The binder covers a largely nonpolar surface of guanylate kinase from Pilimelia terevasa, formed by a helix near the C-terminus and the strands and loops beside it. The binder is a nanobody, numbered sequentially along its chain rather than by an antibody scheme. All structures and binding effects described here come from computation, not experiment.

Target: MPALVLYGAPAAGKDTVTDALKRISPRYSLFPRLKVGPGKTAGYRMSSEAAIEALRAAKEIVWENRRYAALYAIDRPMLDMMLTKGNIPILHMGQPEGIEAVVRHVGPKRCVVVHLWCARVEAIRRLKLRDSVSVAARLKAWDDTPEILSPCLRIDTGVTKPPVTAALIHAQMPDHRRDGALAPPMPG

Starting nanobody: QVQLVESGGGLVQAGGSLRLSCAASGSILSGGIVGWYRQAPGKQRELVAAITDGGSTQYADSVKGRFTISRDNAKNTVYLQMNSLKPGDTAVYYCNLIRLKGDRFTAYWGQGTQVTVSS

Modelled complex:
């Protein structure tokens, strides 16, 4: 089964596009990263430093990063289990290195990478609407998010609404015939 | 059941032009999103261009400025004008129709048309 990487800065629309994809097919599922440390727990598998070190020693970490006092990890057992069960894991990424790690693990023919972006003015508007006290920090993260140079689907979410964006992504996914869409024949 | 028929593919020299057509049975293009996708041997299928019922367009970076998608609702047809073709544009091109009915998503595909760009 394929994996989907949604790359983009904060406020680029990763969450709304994820929700729209889930309405197209129940196979889409946000990857529940392992997390160690403080902060939001919803959507994560809370873990420990010892558990992460065991996975690291076994070479079972696909990608990890630290943000403030928290560690986040994409682990091989969960990713492979989702793919084997016929799910399409969605991985939100803000760093090109993470894209490369996931593509290396899943394989380039079974991993679709989509760059979601919007104009800076639109990002500011979206961040302020969330009424976040961390607007400045999130805007810095937006400014620090690099362009990616590898070929990928790029969609301006400032002008393309989430249902349309999700439909265009879904049509690019390989082997999705069980989701009610008719895929073109695979080359021999 | 919806049928999409692509035409206009073929062999062309680098720098040349082709115009692909996607004709749909009935008046189904209204209210839908039409996209052109391409797939070369050994590569992922990729979106080339898309047009909504309202006329909004989206293009892959690799074709921006060279390709133009357009829609003729009277003829129930969508076109892809491909200019300044490069050997890297060689692929099978597929037309796709996406319909959003309420909260249901349905996609239809044509059989594909070959575009070959020689040096």
């Amino acid at each position: 089964m394929p994996a989907l990487v949604l790359y983009g800065a904060p406020a680029a629309g990763k969450d709304t596009v994820t929700d729209a994809l889930k309405r197209i097919s129940p196979r889409y599922s946000l990857f529940p990263r392992l997390k160690v440390g403080p902060g939001k727990t919803a959507g994560y598998r809370m873990s420990s430093e010892a558990a992460i070190e065991a996975l690291r020693a076994a070479k079972e970490i696909v990608w990890e990063n630290r943000r403030y006092a928290a560690l986040y990890a994409i682990d091989r057992p969960m990713l492979d289990m989702m793919l084997t069960k016929g799910n399409i894991p969605i991985l939100h990424m803000g760093q090109p290195e993470g894209i490369e790690a996931v593509v290396r693990h899943v394989g380039p023919k079974r991993c679709v990478v989509v760059h979601l972006w919007c104009a800076r003015v639109e990002a500011i508007r979206r961040l302020k609407l969330r009424d976040s006290v961390s607007v400045a920090a999130r805007l810095k993260a937006w400014d620090d998010t690099p362009e990616i140079l590898s070929p990928c689907l790029r969609i301006d979410t400032g002008v393309t609404k989430p249902p349309v964006t999700a439909a265009l992504i879904h049509a690019q996914m390989p082997d999705h015939r069980r989701d009610g869409a008719l895929a073109p024949p695979m080359p021999g | 059941q919806v049928q999409l028929v692509e035409s206009g593919g073929g062999l062309v020299q680098a720098g040349g032009s082709l115009r692909l057509s996607c004709a749909a049975s009935g008046s189904i293009l209204s209210g839908g999103i039409v996209g052109w996708y391409r797939q070369a041997p050994g590569k992922q299928r990729e979106l080339v261009a898309a047009i909504t019922d309202g006329g909004s367009t989206q293009y892959a970076d690799s074709v921006k400025g060279r390709f133009t998608i357009s829609r003729d609702n009277a003829k129930n047809t969508v076109y892809l004008q491909m200019n300044s073709l490069k050997p890297g544009d060689t692929a099978v091109y597929y037309c796709n129709l996406i319909r959003l009915k309420g909260d249901r998503f349905t996609a239809y595909w044509g059989q594909g048309t070959q575009v070959t760009v020689s040096s």

In the starting model, the nanobody's I33, I98 and F105 rest on the target helix running from P163 to Q172. Its framework residues Y37, Q44, R45 and W109 form hydrogen bonds to the target's backbone. Mutations always refer to the nanobody, and each design is built on and compared with the current lead, initially this starting sequence.

## Design 1: positions 58 and 98

With Q58->S + I98->L, predicted binding is weaker. In the lead, Q58 in CDR2 lies against target I155, and I98 in CDR3 against target A167 and L168. Serine shortens one side chain and leucine moves the branch point of the other, but the variant has no reliable placement from which to read new contacts.

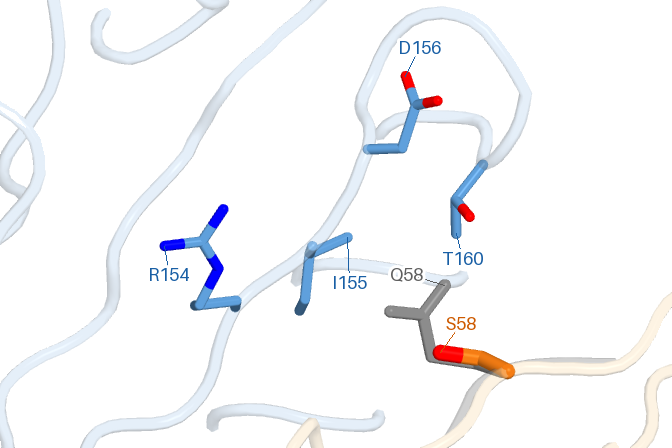
Q58->S, overlaid on the earlier pose near target R154 and I155, with the old side chain gray, the new one orange and target residues blue. Here and below, any dashes link polar atoms that lie close in one sampled model; a bond that most other predictions lack is treated as absent in the text.

## Design 2: positions 58, 100 and 105

Q58->R + L100->V + F105->G scores below the lead. The mutations add charge beside target I155, shorten a residue that grazes P163, and remove the ring lying on I24, A167 and H170. Losing that ring could be costly, but the binding geometry is uncertain and no mutation is isolated.

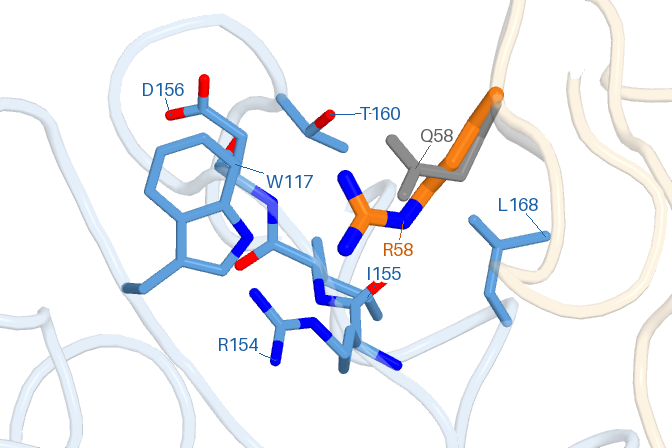
Q58->R, overlaid on the earlier pose near target R154, I155 and D156.

## Design 3: positions 33, 52 and 98

The modelled interaction gets weaker with I33->L + T52->P + I98->V. In the lead, I33 in CDR1 sits on target V164, which T52 in CDR2 only brushes. Proline restricts the backbone and valine shortens the side chain facing A167 and L168, though without a dependable model these remain only possible causes.

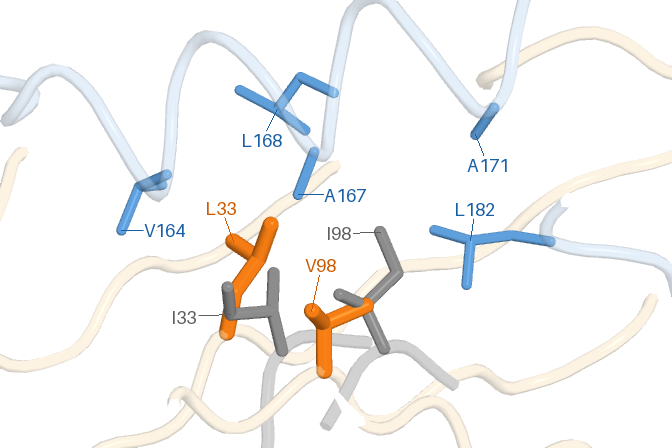
I33->L and I98->V beside target V164, A167 and L168.

## Design 4: position 58

Q58->K alone weakens predicted binding. The contact with target I155 gives way to an uncertain placement of the whole nanobody. Neutral glutamine may suit this spot better than a positive charge close to target R154.

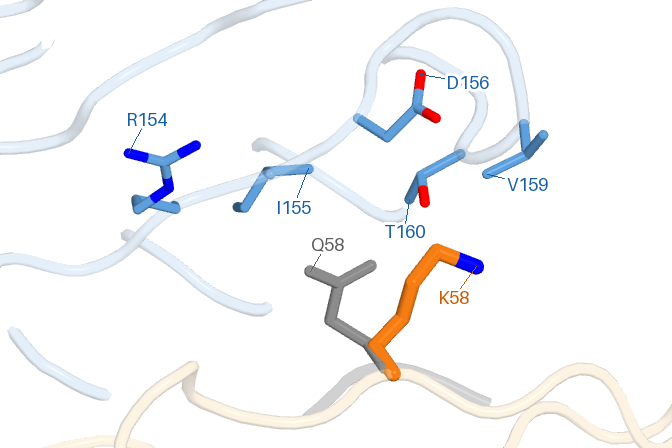
Q58->K, overlaid on the earlier pose near target R154 and I155.

## Design 5: positions 98 and 105

I98->L + F105->D scores below the lead. Both original residues touch target A167, and aspartate puts a charge where a ring meets I24 and H170. Burying that charge would probably be unfavorable, but the model settles on no clear arrangement.

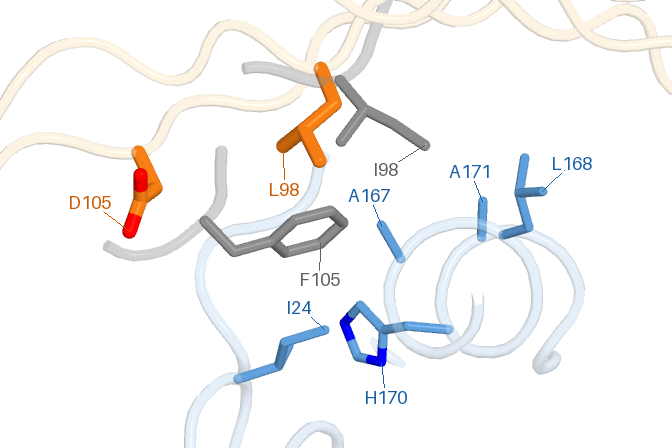
F105->D and I98->L, overlaid on the earlier pose near target I24, A167 and H170.

## Design 6: position 107

With A107->F, predicted binding is much stronger. The CDR3 alanine only skims target A181 and L182, whereas phenylalanine lies across A167, H170, A171 and A181. The target's small alanines appear to leave room for a broad ring. Nanobody F105 shifts from target H170 to P163, and R45 loses its contact with P184. This design becomes the current lead.

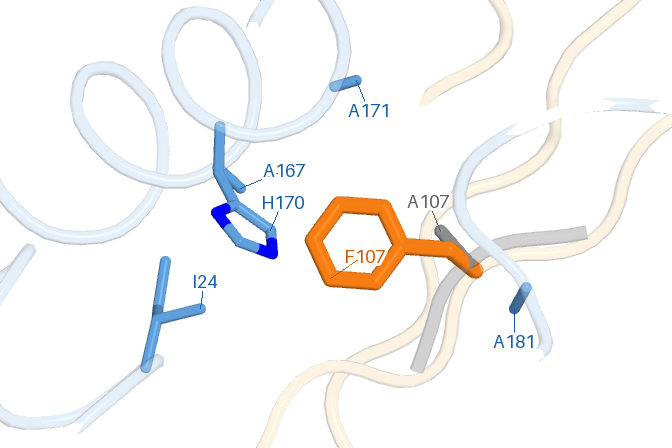
A107->F among target A167, H170, A171 and A181.

## Design 7: position 96

N96->K makes the modelled interaction much weaker. Asparagine at the base of CDR3 hardly reaches target A171, while lysine forms a hydrogen bond to its backbone. However, nanobody F107 loses target A181 and W109 loses A171. The long, charged side chain seems to disturb aromatic packing worth more than its new bond.

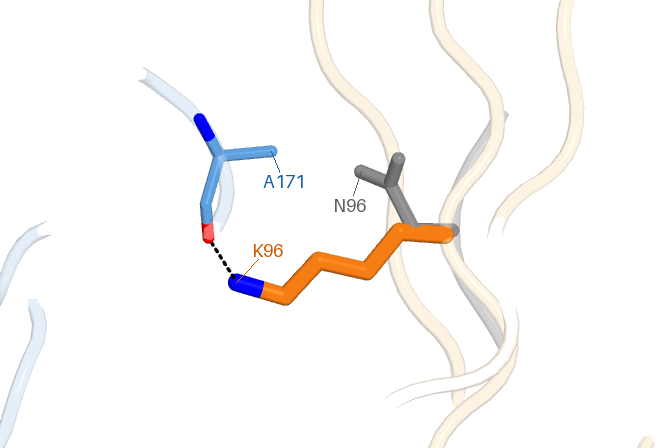
N96->K beside target A171.

## Design 8: positions 98 and 107

I98->V + F107->I scores far below the lead. Both replacements are hydrophobic but smaller than the residues covering target A167, L168, H170 and A171. No trustworthy complex emerges, and the result suggests that hydrophobicity without the right size and shape is insufficient.

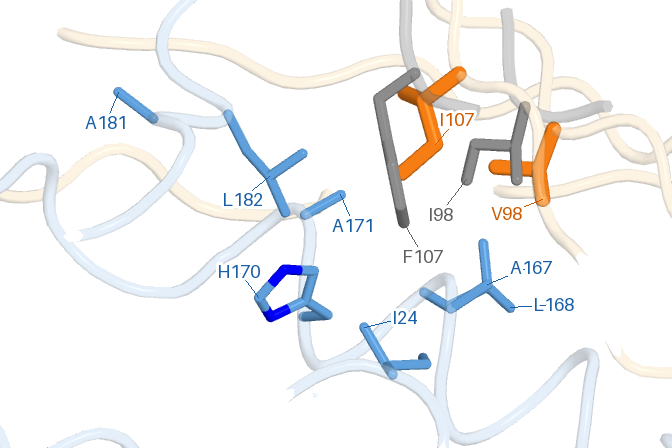
F107->I and I98->V near target A167, L168, H170 and A171.

## Design 9: positions 105, 107 and 108

For F105->D + F107->T + Y108->L, predicted binding is much weaker. Y108 has no lasting target contact, but the phenylalanines together cover target I24, P163, A167, H170 and A171. Replacing both with small polar residues plausibly strips away that cover, although the new contacts cannot be established.

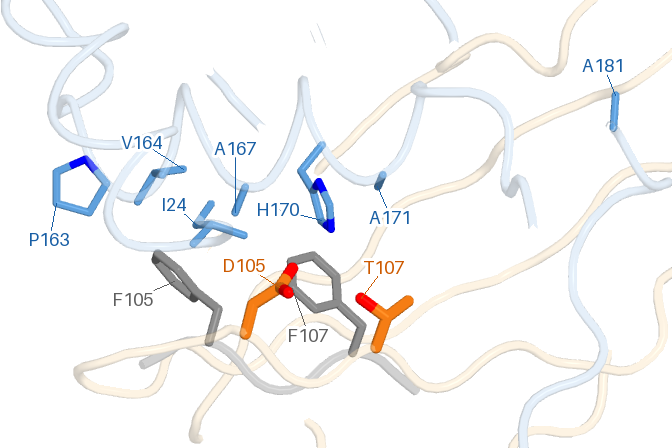
F107->T and F105->D near target I24, P163, A167 and H170.

## Design 10: position 56

S56->I scores above the lead. Serine in CDR2 makes no consistent contact, while isoleucine just reaches the target loop at V159 and T160. A little extra nonpolar contact at the rim may explain the gain, and the mutation is carried forward.

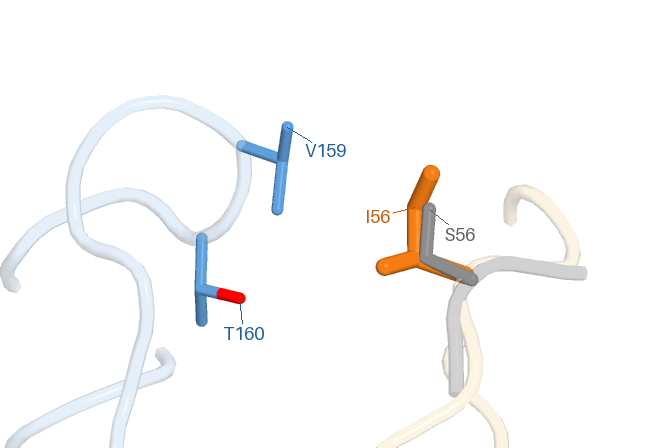
S56->I beside target V159 and T160.

## Design 11: positions 34 and 52

The modelled interaction gets stronger with V34->P + T52->L. Position 34 in CDR1 stays clear of the target. Where threonine brushes target V164, leucine settles against L168, a good nonpolar match. Nanobody I98 also regains contact with L168, while Y37 loses its hydrogen bond to that residue's backbone. Leucine offers the visible explanation, but proline could contribute by shaping the nanobody. Both enter the current lead.

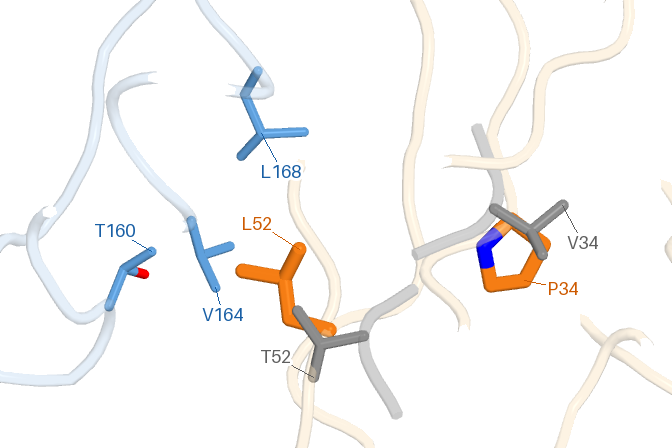
T52->L and V34->P, with target T160, V164 and L168.

## Design 12: positions 58 and 108

Predicted binding is weaker for Q58->R + Y108->I. By now Q58 forms a hydrogen bond to the backbone of target R154, which arginine gives up for a glancing contact with T160. Nanobody Y94 also loses target P185, while position 108 remains out of contact. The lost bond is a likely cause, though the pair is not separated.

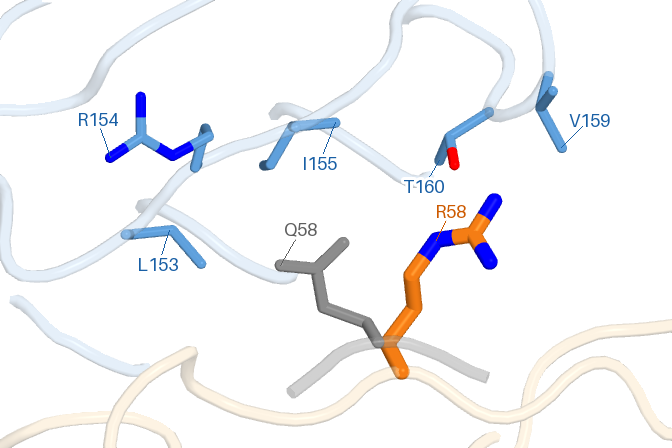
Q58->R near target R154, I155 and T160.

## Design 13: positions 33, 56 and 108

I33->T + I56->V + Y108->I scores below the lead. Isoleucine at 33 rests against target V164, but the smaller, more polar threonine only grazes V164 and L168. Position 56 keeps its light touch on V159, and 108 still makes none. Looser packing at 33 may be responsible, but the other mutations could share the cost.

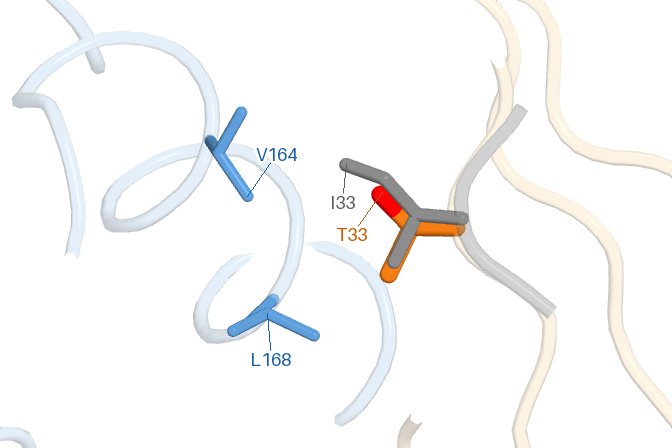
I33->T beside target V164 and L168.

## Design 14: position 100

L100->Y leaves predicted binding about the same. Leucine in CDR3 has no persistent contact in the lead, and tyrosine merely brushes target V164. A ring apparently adds little when it covers so little surface, and the lead keeps leucine.

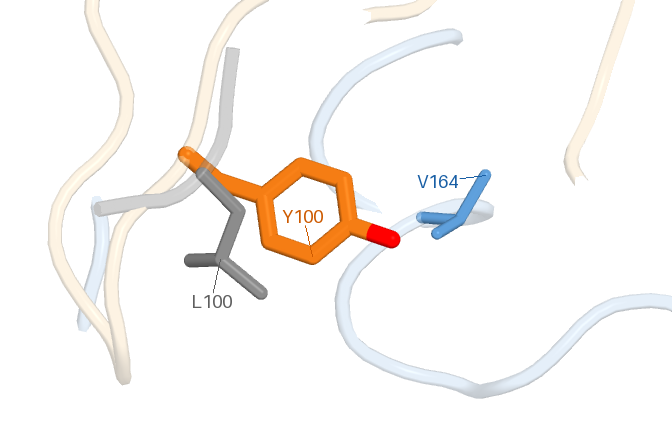
L100->Y near target V164.

## Design 15: position 98

With I98->L alone, the modelled interaction gets much weaker. Isoleucine meets target A167 and L168, while leucine retains only A167. Farther away, nanobody Y37 loses target Q172, and Q44 loses its hydrogen bonds to the backbone of P108 and C111. The two side chains are isomers, so their different branching probably changes how the whole nanobody sits.

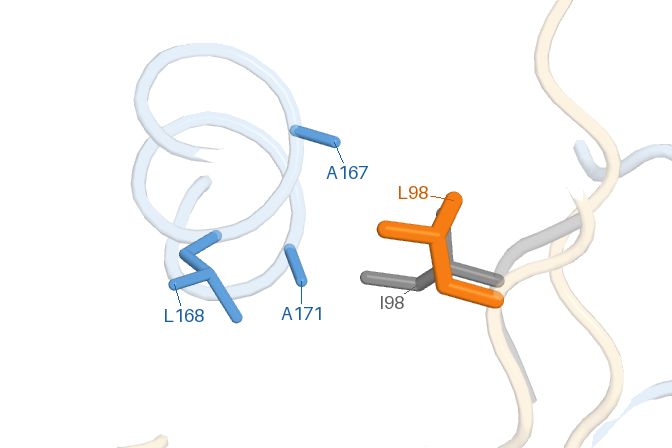
I98->L beside target A167, L168 and A171.

## Design 16: positions 29, 57 and 102

L29->I + T57->L + G102->D scores above the lead. These residues lie in CDR1, CDR2 and CDR3 respectively, and none holds a target contact before or after. Contacts therefore do not explain the gain. All three are kept.

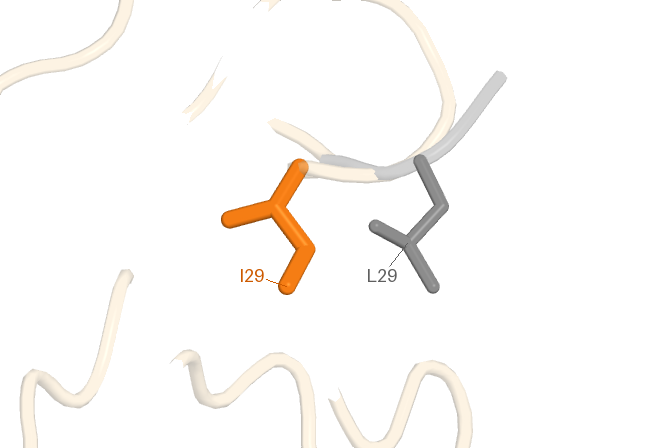
L29->I, with no target residue close enough to be drawn.

## The resulting nanobody

Design 16 is the best overall, with predicted binding much stronger than at the start and a confidently modelled interface. It carries L29->I + V34->P + T52->L + S56->I + T57->L + G102->D + A107->F.

Final nanobody: QVQLVESGGGLVQAGGSLRLSCAASGSIISGGIPGWYRQAPGKQRELVAAILDGGILQYADSVKGRFTISRDNAKNTVYLQMNSLKPGDTAVYYCNLIRLKDDRFTFYWGQGTQVTVSS

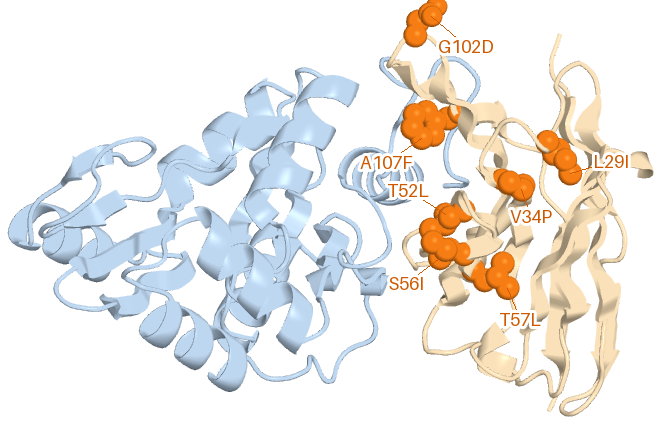
The whole final complex, with the target pale blue, the nanobody pale orange and side chains that differ from the start as orange spheres.

## What this target wants

The predictions favor close-fitting nonpolar side chains along the target helix. The clearest cases are phenylalanine at nanobody position 107, over target A167, H170 and A171, and isoleucine at 98, against A167 and L168. Nanobody I56 extends this cover to target V159. I33 on target V164, L52 on T160, V164 and L168, and F105 on I24, P163 and A167 fit the same pattern, although they are changed only in combinations.

Around this core, the final model favors polar groups with specific partners. Nanobody Q58 bonds to the backbone of target R154, and D61 forms a salt bridge with its side chain. Framework Q44 and R45 bond to the target's backbone, while Y37, L47 and W109 supply further packing. Apart from Q58, these residues are never varied.

The predictions argue against positive charge at 58, lysine at 96, leucine at 98, and combinations that shrink the side chains at 33, 98, 105 or 107. They give no advantage to a ring at 100, or to a new hydrogen bond that comes at the expense of packing on the helix.